Mutating a nanobody against a Por secretion sorting domain

The target is the Por secretion system C-terminal sorting domain from Raineya orbicola.

Target sequence: MYNPVLENWAVERVYPNPAQNKANIDLVALFDENYTIKLFNLQGIEMYEQKGSINKGFNQIEVQFGNNLPKGTYLLLLTTPSQMYQHKLIVQ

Starting nanobody, numbered sequentially along the chain: DVQLVESGGGSVQAGGSLRLSCAASGKTSSIFLAGWFRQAPGKEREGVAAGFFRVGITYYADSVKGRFTVSLDNAENTVYLQMNSLKPEDTALYYCAAGDFGSSSVTSPSAYDYWGQGTQVTVSS

All structures and binding outcomes here are computed, not measured.

1. Problem: Does the F101W, A111G mutant improve predicted binding? Solution: Yes, and it becomes the baseline. In the binder's CDR3 loop, F101 rests against target L42, T73, L75 and K88. Tryptophan keeps these partners and adds target Y74, plausibly through its larger ring. A111G gives up only a faint contact with target Q86. The pose also shifts, and neither mutation can take sole credit.

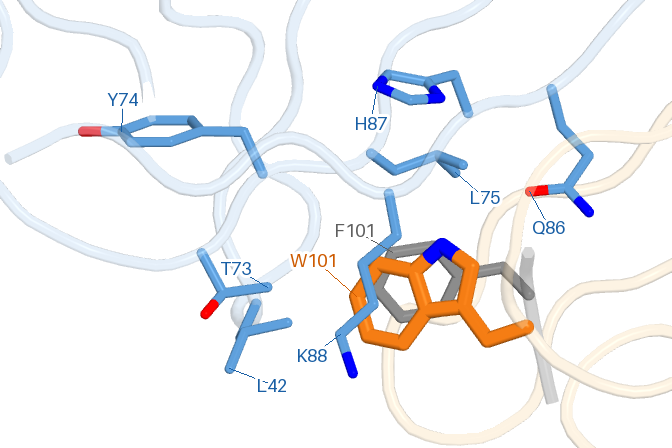
F101W near target L42, T73, Y74, L75 and K88, with the old side chain gray, the new one orange and target residues blue. Dashes in these pictures mark polar contacts in a single prediction; the text goes by what most predictions agree on, which may be fewer bonds.

2. Problem: Imagine the baseline with F52G and S103T. How would its affinity compare? Solution: Predicted affinity is far lower, with no reliable pose. Binder F52, in CDR2, covers target L75, L77 and Q86, which glycine has no side chain to do. Binder S103, in CDR3, lies against target Y85 and hydrogen-bonds to H87, where threonine's extra methyl may fit poorly.

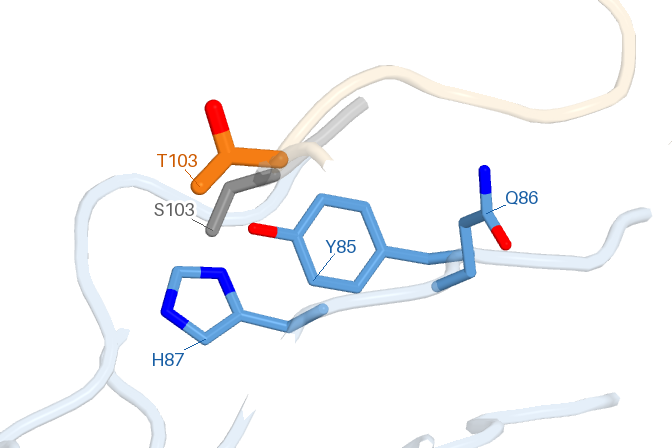
S103T beside target Y85, Q86 and H87.

3. Problem: Is a colleague right that R54M with S108Q binds more poorly than the baseline? Solution: No, predicted binding is comparable, and the baseline stays. Arginine and methionine at CDR2 position 54 both merely graze target L42. At CDR3 position 108, glutamine trades serine's hydrogen bond to target E7 for packing, suggesting that this bond is dispensable.

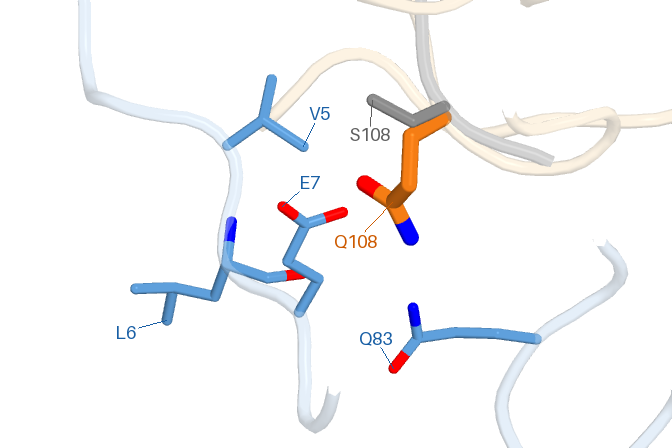
S108Q with target V5, L6, E7 and Q83.

4. Problem: In the model, do V106D and S108V tighten or loosen the complex? Solution: They loosen it greatly, leaving no dependable pose. Binder V106 pairs its backbone with target M84 and nestles against M84, Y85 and Q86. Burying a charged aspartate there is probably costly. Valine at binder position 108 also lacks the hydroxyl that bonds to target E7.

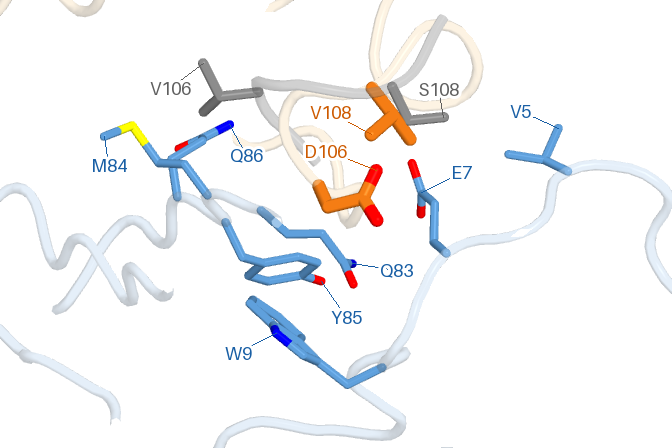
V106D and S108V laid onto the baseline pose, near target E7, M84, Y85 and Q86.

5. Problem: Do V55I and S104L disrupt association with the target? Solution: Yes, predicted binding is far weaker, and the binder has no clear placement. Binder S104 hydrogen-bonds to target Q86 through both backbone and side chain, and leucine replaces its hydroxyl with bulk. V55I enlarges a CDR2 contact with target L42, so either mutation could contribute.

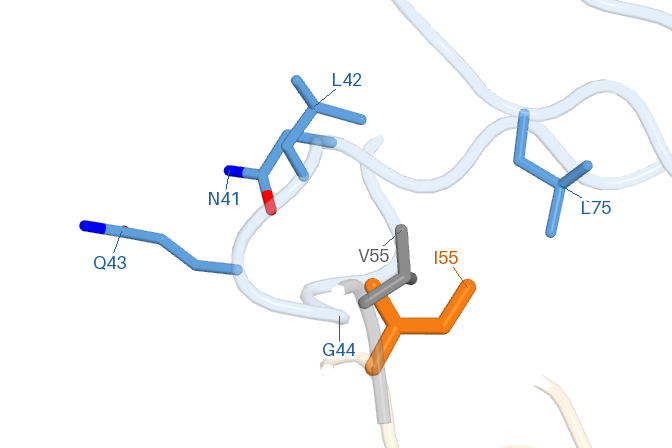
V55I near target N41, L42, Q43 and G44.

6. Problem: What is the binding consequence of Y59S, D100N and T107S? Solution: Predicted binding is reduced. In CDR3, T107 touches target Q83 and M84 and hydrogen-bonds to the M84 backbone, whereas serine holds no lasting contact. CDR2 position 59 still meets target M84, and CDR3 position 100 still only brushes target Q86. Neighbouring contacts rearrange, but thinner coverage around target M84 may explain the decline.

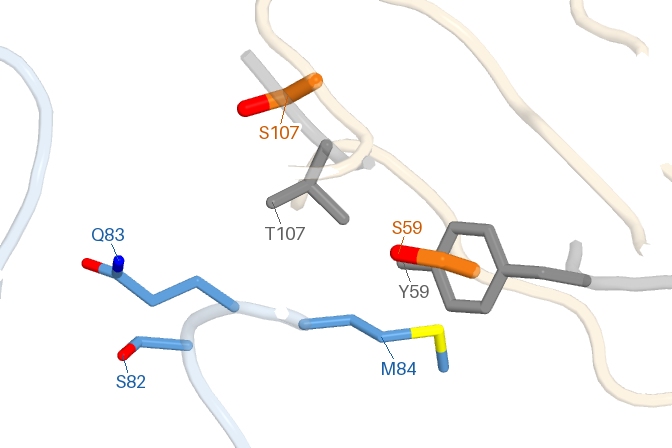
T107S and Y59S with target S82, Q83 and M84.

7. Problem: Is the D100G, S108T mutant an improvement? Solution: No, predicted binding is neither better nor worse, so neither mutation is kept. Binder G100 gains a hydrogen bond from its backbone to target Q86. Binder T108 preserves the bond to target E7 and adds packing. These contacts do not explain the lack of gain.

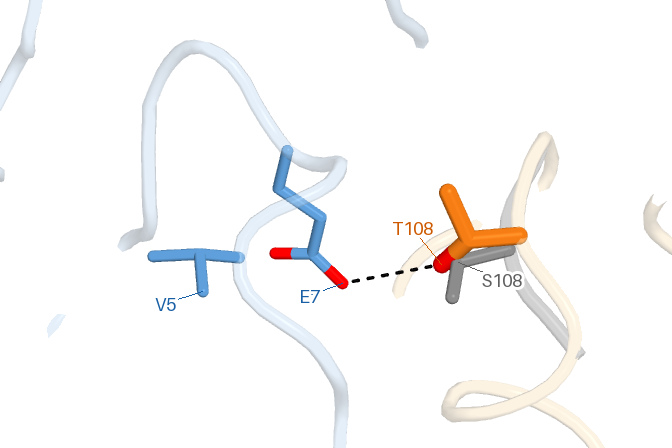
S108T beside target V5 and E7.

8. Problem: Suppose the binder differs from the baseline only by F32W, V55I and S105R. How does its affinity compare? Solution: Predicted affinity is higher, and this becomes the baseline. In CDR1, F32 skims target L75, while tryptophan settles against target L42. Binder position 55 moves from target L42 to F40 and G44. In CDR3, the loosely engaged S105 becomes an arginine that forms a salt bridge with target E7 and touches Q83. The pose shifts, bringing binder I57 onto target L77 and M84. Charge pairing and fuller hydrophobic coverage may both help. Since V55I is acceptable here, S104L looks the likelier culprit in mutant 5.

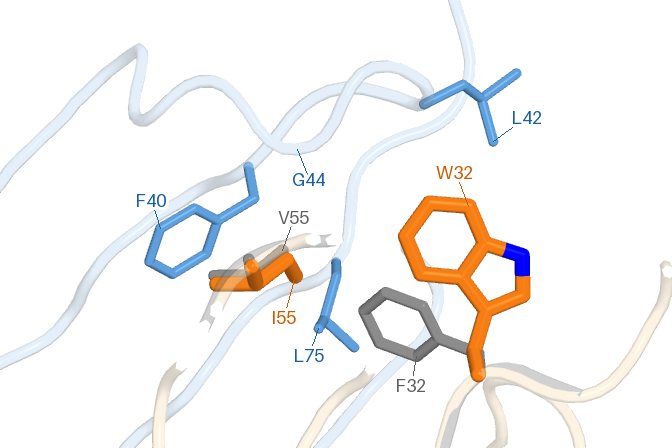
V55I and F32W near target F40, L42, G44 and L75, with the old binder laid onto the new pose.

9. Problem: Is it true that F52Y with G102R binds more poorly than the baseline? Solution: Yes, far more poorly in the prediction, which yields no trustworthy pose. In CDR3, the G102 backbone hydrogen-bonds to target Q86 and to the backbones of H87 and K88. Such a close approach to a strand probably leaves no room for arginine. F52Y also adds a polar hydroxyl near target L75 and L77.

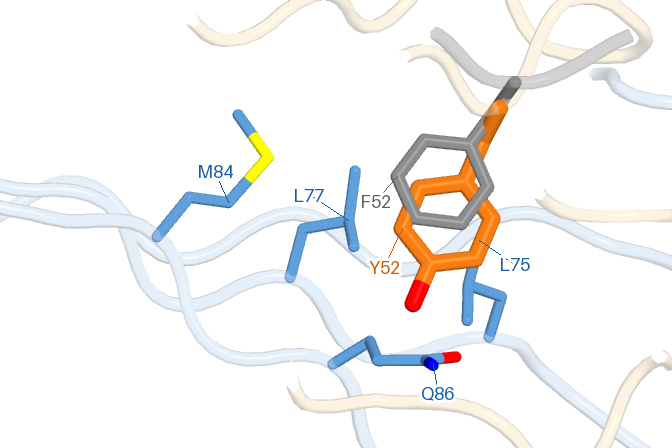
F52Y laid onto the baseline pose, with target L75, L77, M84 and Q86.

10. Problem: Do Y59R and S103A tighten or loosen the modelled complex? Solution: They loosen it greatly. Binder Y59 hydrogen-bonds to the backbone of target S82 and Q83 and lies against Q83 and M84, but arginine retains only the M84 contact. S103A removes the hydroxyl that bonds to target H87. Neighbouring binder G102 also loses its pairing with target H87 and K88, suggesting that the damage spreads along the loop.

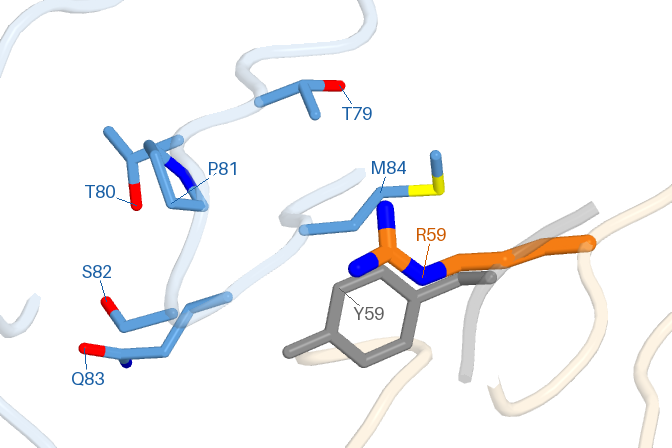
Y59R near target P81, S82, Q83 and M84.

11. Problem: Does combining F52I and G102S disrupt association? Solution: Yes, severely, according to the prediction. Isoleucine at binder position 52 loses target L77 and hardly reaches L75 and Q86, apparently a poor substitute for a flat ring. Binder S102 keeps none of glycine's hydrogen bonds, and the pose shifts. Even a small side chain may be too much there.

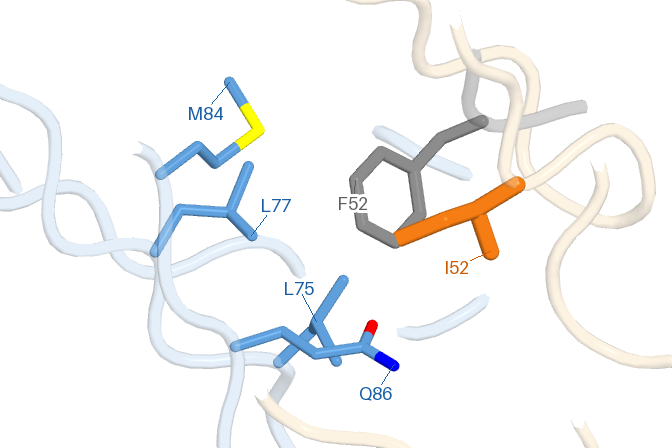
F52I with target L75, L77, M84 and Q86.

12. Problem: What do I55V, W101F and S104P together do to binding? Solution: Predicted binding falls sharply, and no convincing pose emerges. The first two mutations restore smaller starting residues where the baseline meets target F40 and G44, and the patch around Y74. Those residues allowed a pose originally, so suspicion falls on S104P. Proline lacks both a hydroxyl and a backbone NH to offer target Q86.

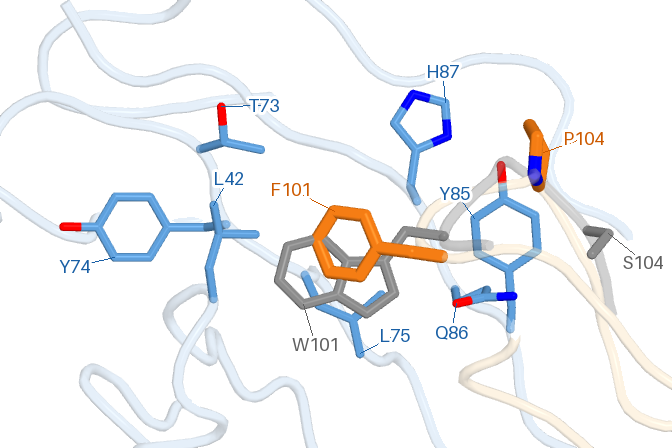
W101F and S104P near target L42, Y74, L75 and Q86.

13. Problem: Does G102W with R105Y improve binding? Solution: No, it is a large predicted regression. Binder W102 loses glycine's hold on target Q86, H87 and K88, and the pose changes. R105Y gives up the salt bridge to target E7 for packing against target W9 and Y85 and a hydrogen bond to the V11 backbone. The new contacts apparently cannot offset the losses.

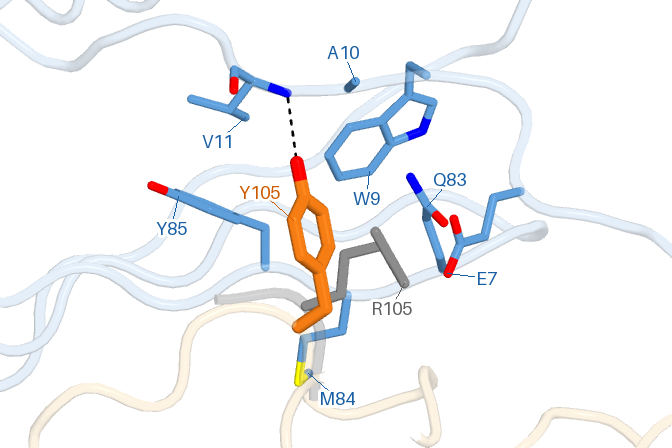
R105Y with target E7, W9, V11 and Y85.

14. Problem: Picture the baseline carrying T58N and G102Y. Where would its affinity stand? Solution: It is predicted to be much lower, with the pose unresolved. Binder T58, in CDR2, has only a glancing contact with target M84. The likelier cause is tyrosine crowding the spot where binder G102 pairs with the target strand.

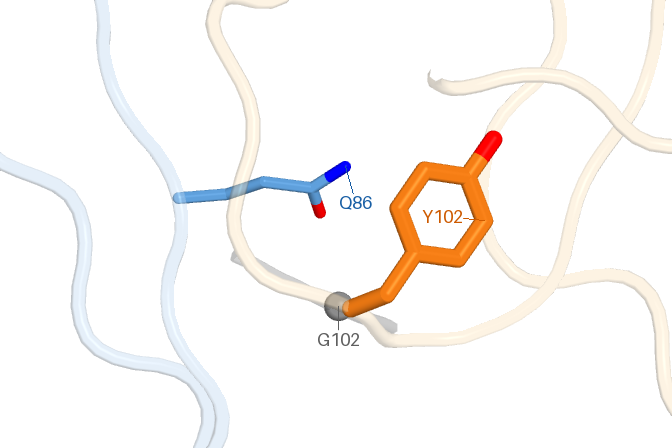
G102Y beside target Q86.

15. Problem: Would a colleague be right to expect weaker binding from Y59F with G102P? Solution: Yes, predicted binding is far weaker, without a credible pose. Y59F removes the hydroxyl that bonds to the backbone of target S82 and Q83. G102P removes a backbone NH and stiffens the loop, probably spoiling its pairing with target H87 and K88.

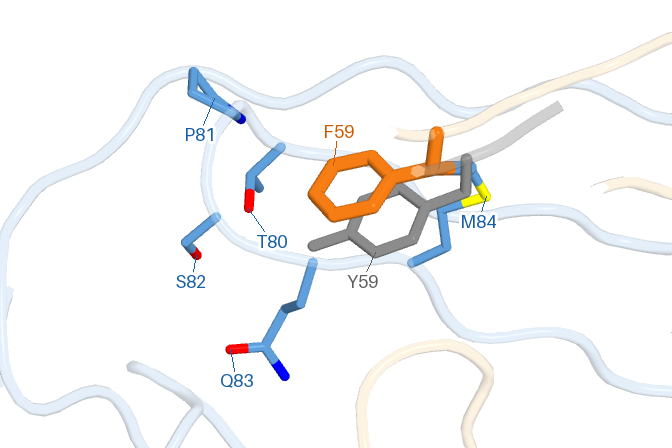
Y59F near target S82, Q83 and M84.

16. Problem: Is the modelled complex tighter or looser with G102I and V106F? Solution: It is much looser, and the binder's placement is uncertain. Both mutations add bulk where the binder's backbone meets the target's, at target H87 and K88 for the first and M84 for the second. Crowding is a plausible cause.

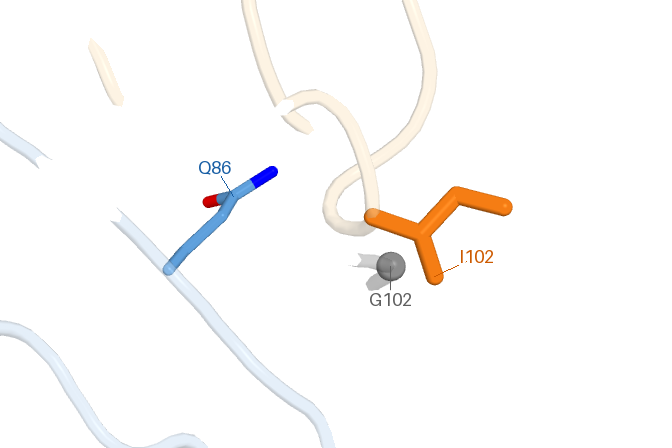
G102I beside target Q86.

17. Problem: Do F52Y and S103Q disrupt association? Solution: Yes, predicted association is far weaker. Binder Y52 keeps the ring's contacts and adds a hydrogen bond to target Q86. Binder Q103, however, only leans on target H87 where serine hydrogen-bonded, and binder G102 loses its backbone bond to target K88. This points toward S103Q, although F52Y is not tested alone.

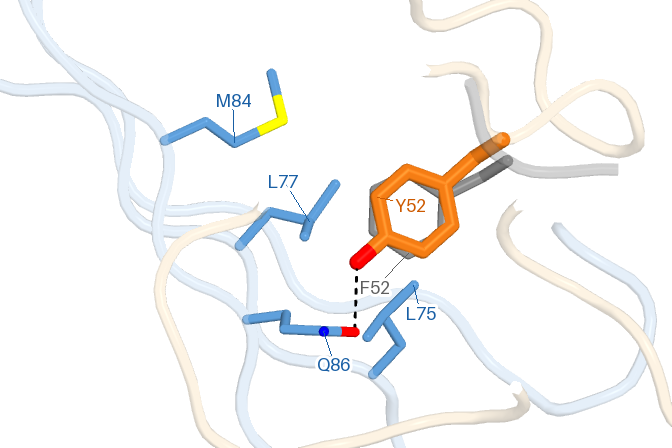
F52Y with target L75, L77, M84 and Q86.

The best design is mutant 8, which carries F32W, V55I, F101W, S105R and A111G. It is predicted to bind far better than the starting nanobody, and its interface is modelled with confidence.

Final sequence: DVQLVESGGGSVQAGGSLRLSCAASGKTSSIWLAGWFRQAPGKEREGVAAGFFRIGITYYADSVKGRFTVSLDNAENTVYLQMNSLKPEDTALYYCAAGDWGSSRVTSPSGYDYWGQGTQVTVSS

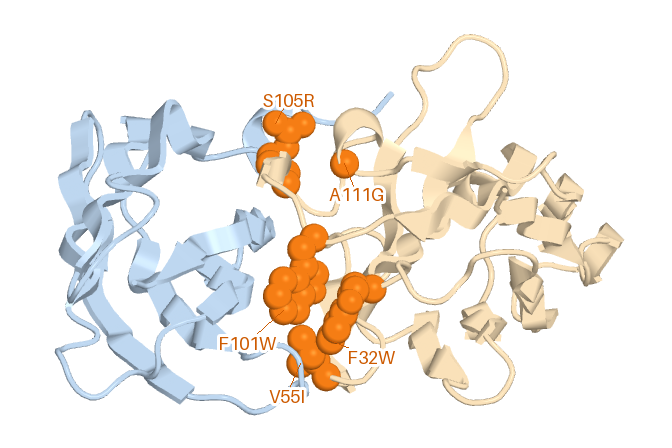
The final complex, with the target pale blue, the binder pale orange and side chains that differ from the start as orange spheres.

What does this target want from a binder? The predictions favor a CDR3 that lays its backbone along the target strand from M84 to K88. That suggests glycine at binder position 102 for a close approach, serines at 103 and 104 to hydrogen-bond with target H87 and Q86, and a compact hydrophobic valine at 106.

Beside that strand, they favor aromatic and branched side chains, binder W32, F52, I55, I57 and W101, over the hydrophobic surface of target F40, L42, L75 and L77. Binder Y59 offers a hydroxyl to the target backbone at S82 and Q83, and binder R105 answers the negative charge of target E7. Binder positions 54, 100 and 108 tolerate some change.

The predictions argue against any side chain at binder position 102, replacing the serines at 103 and 104, charge or bulk at 106, and losing the ring at 52 or the tyrosine at 59. Every mutant combines several mutations, so these preferences for single positions remain inferences.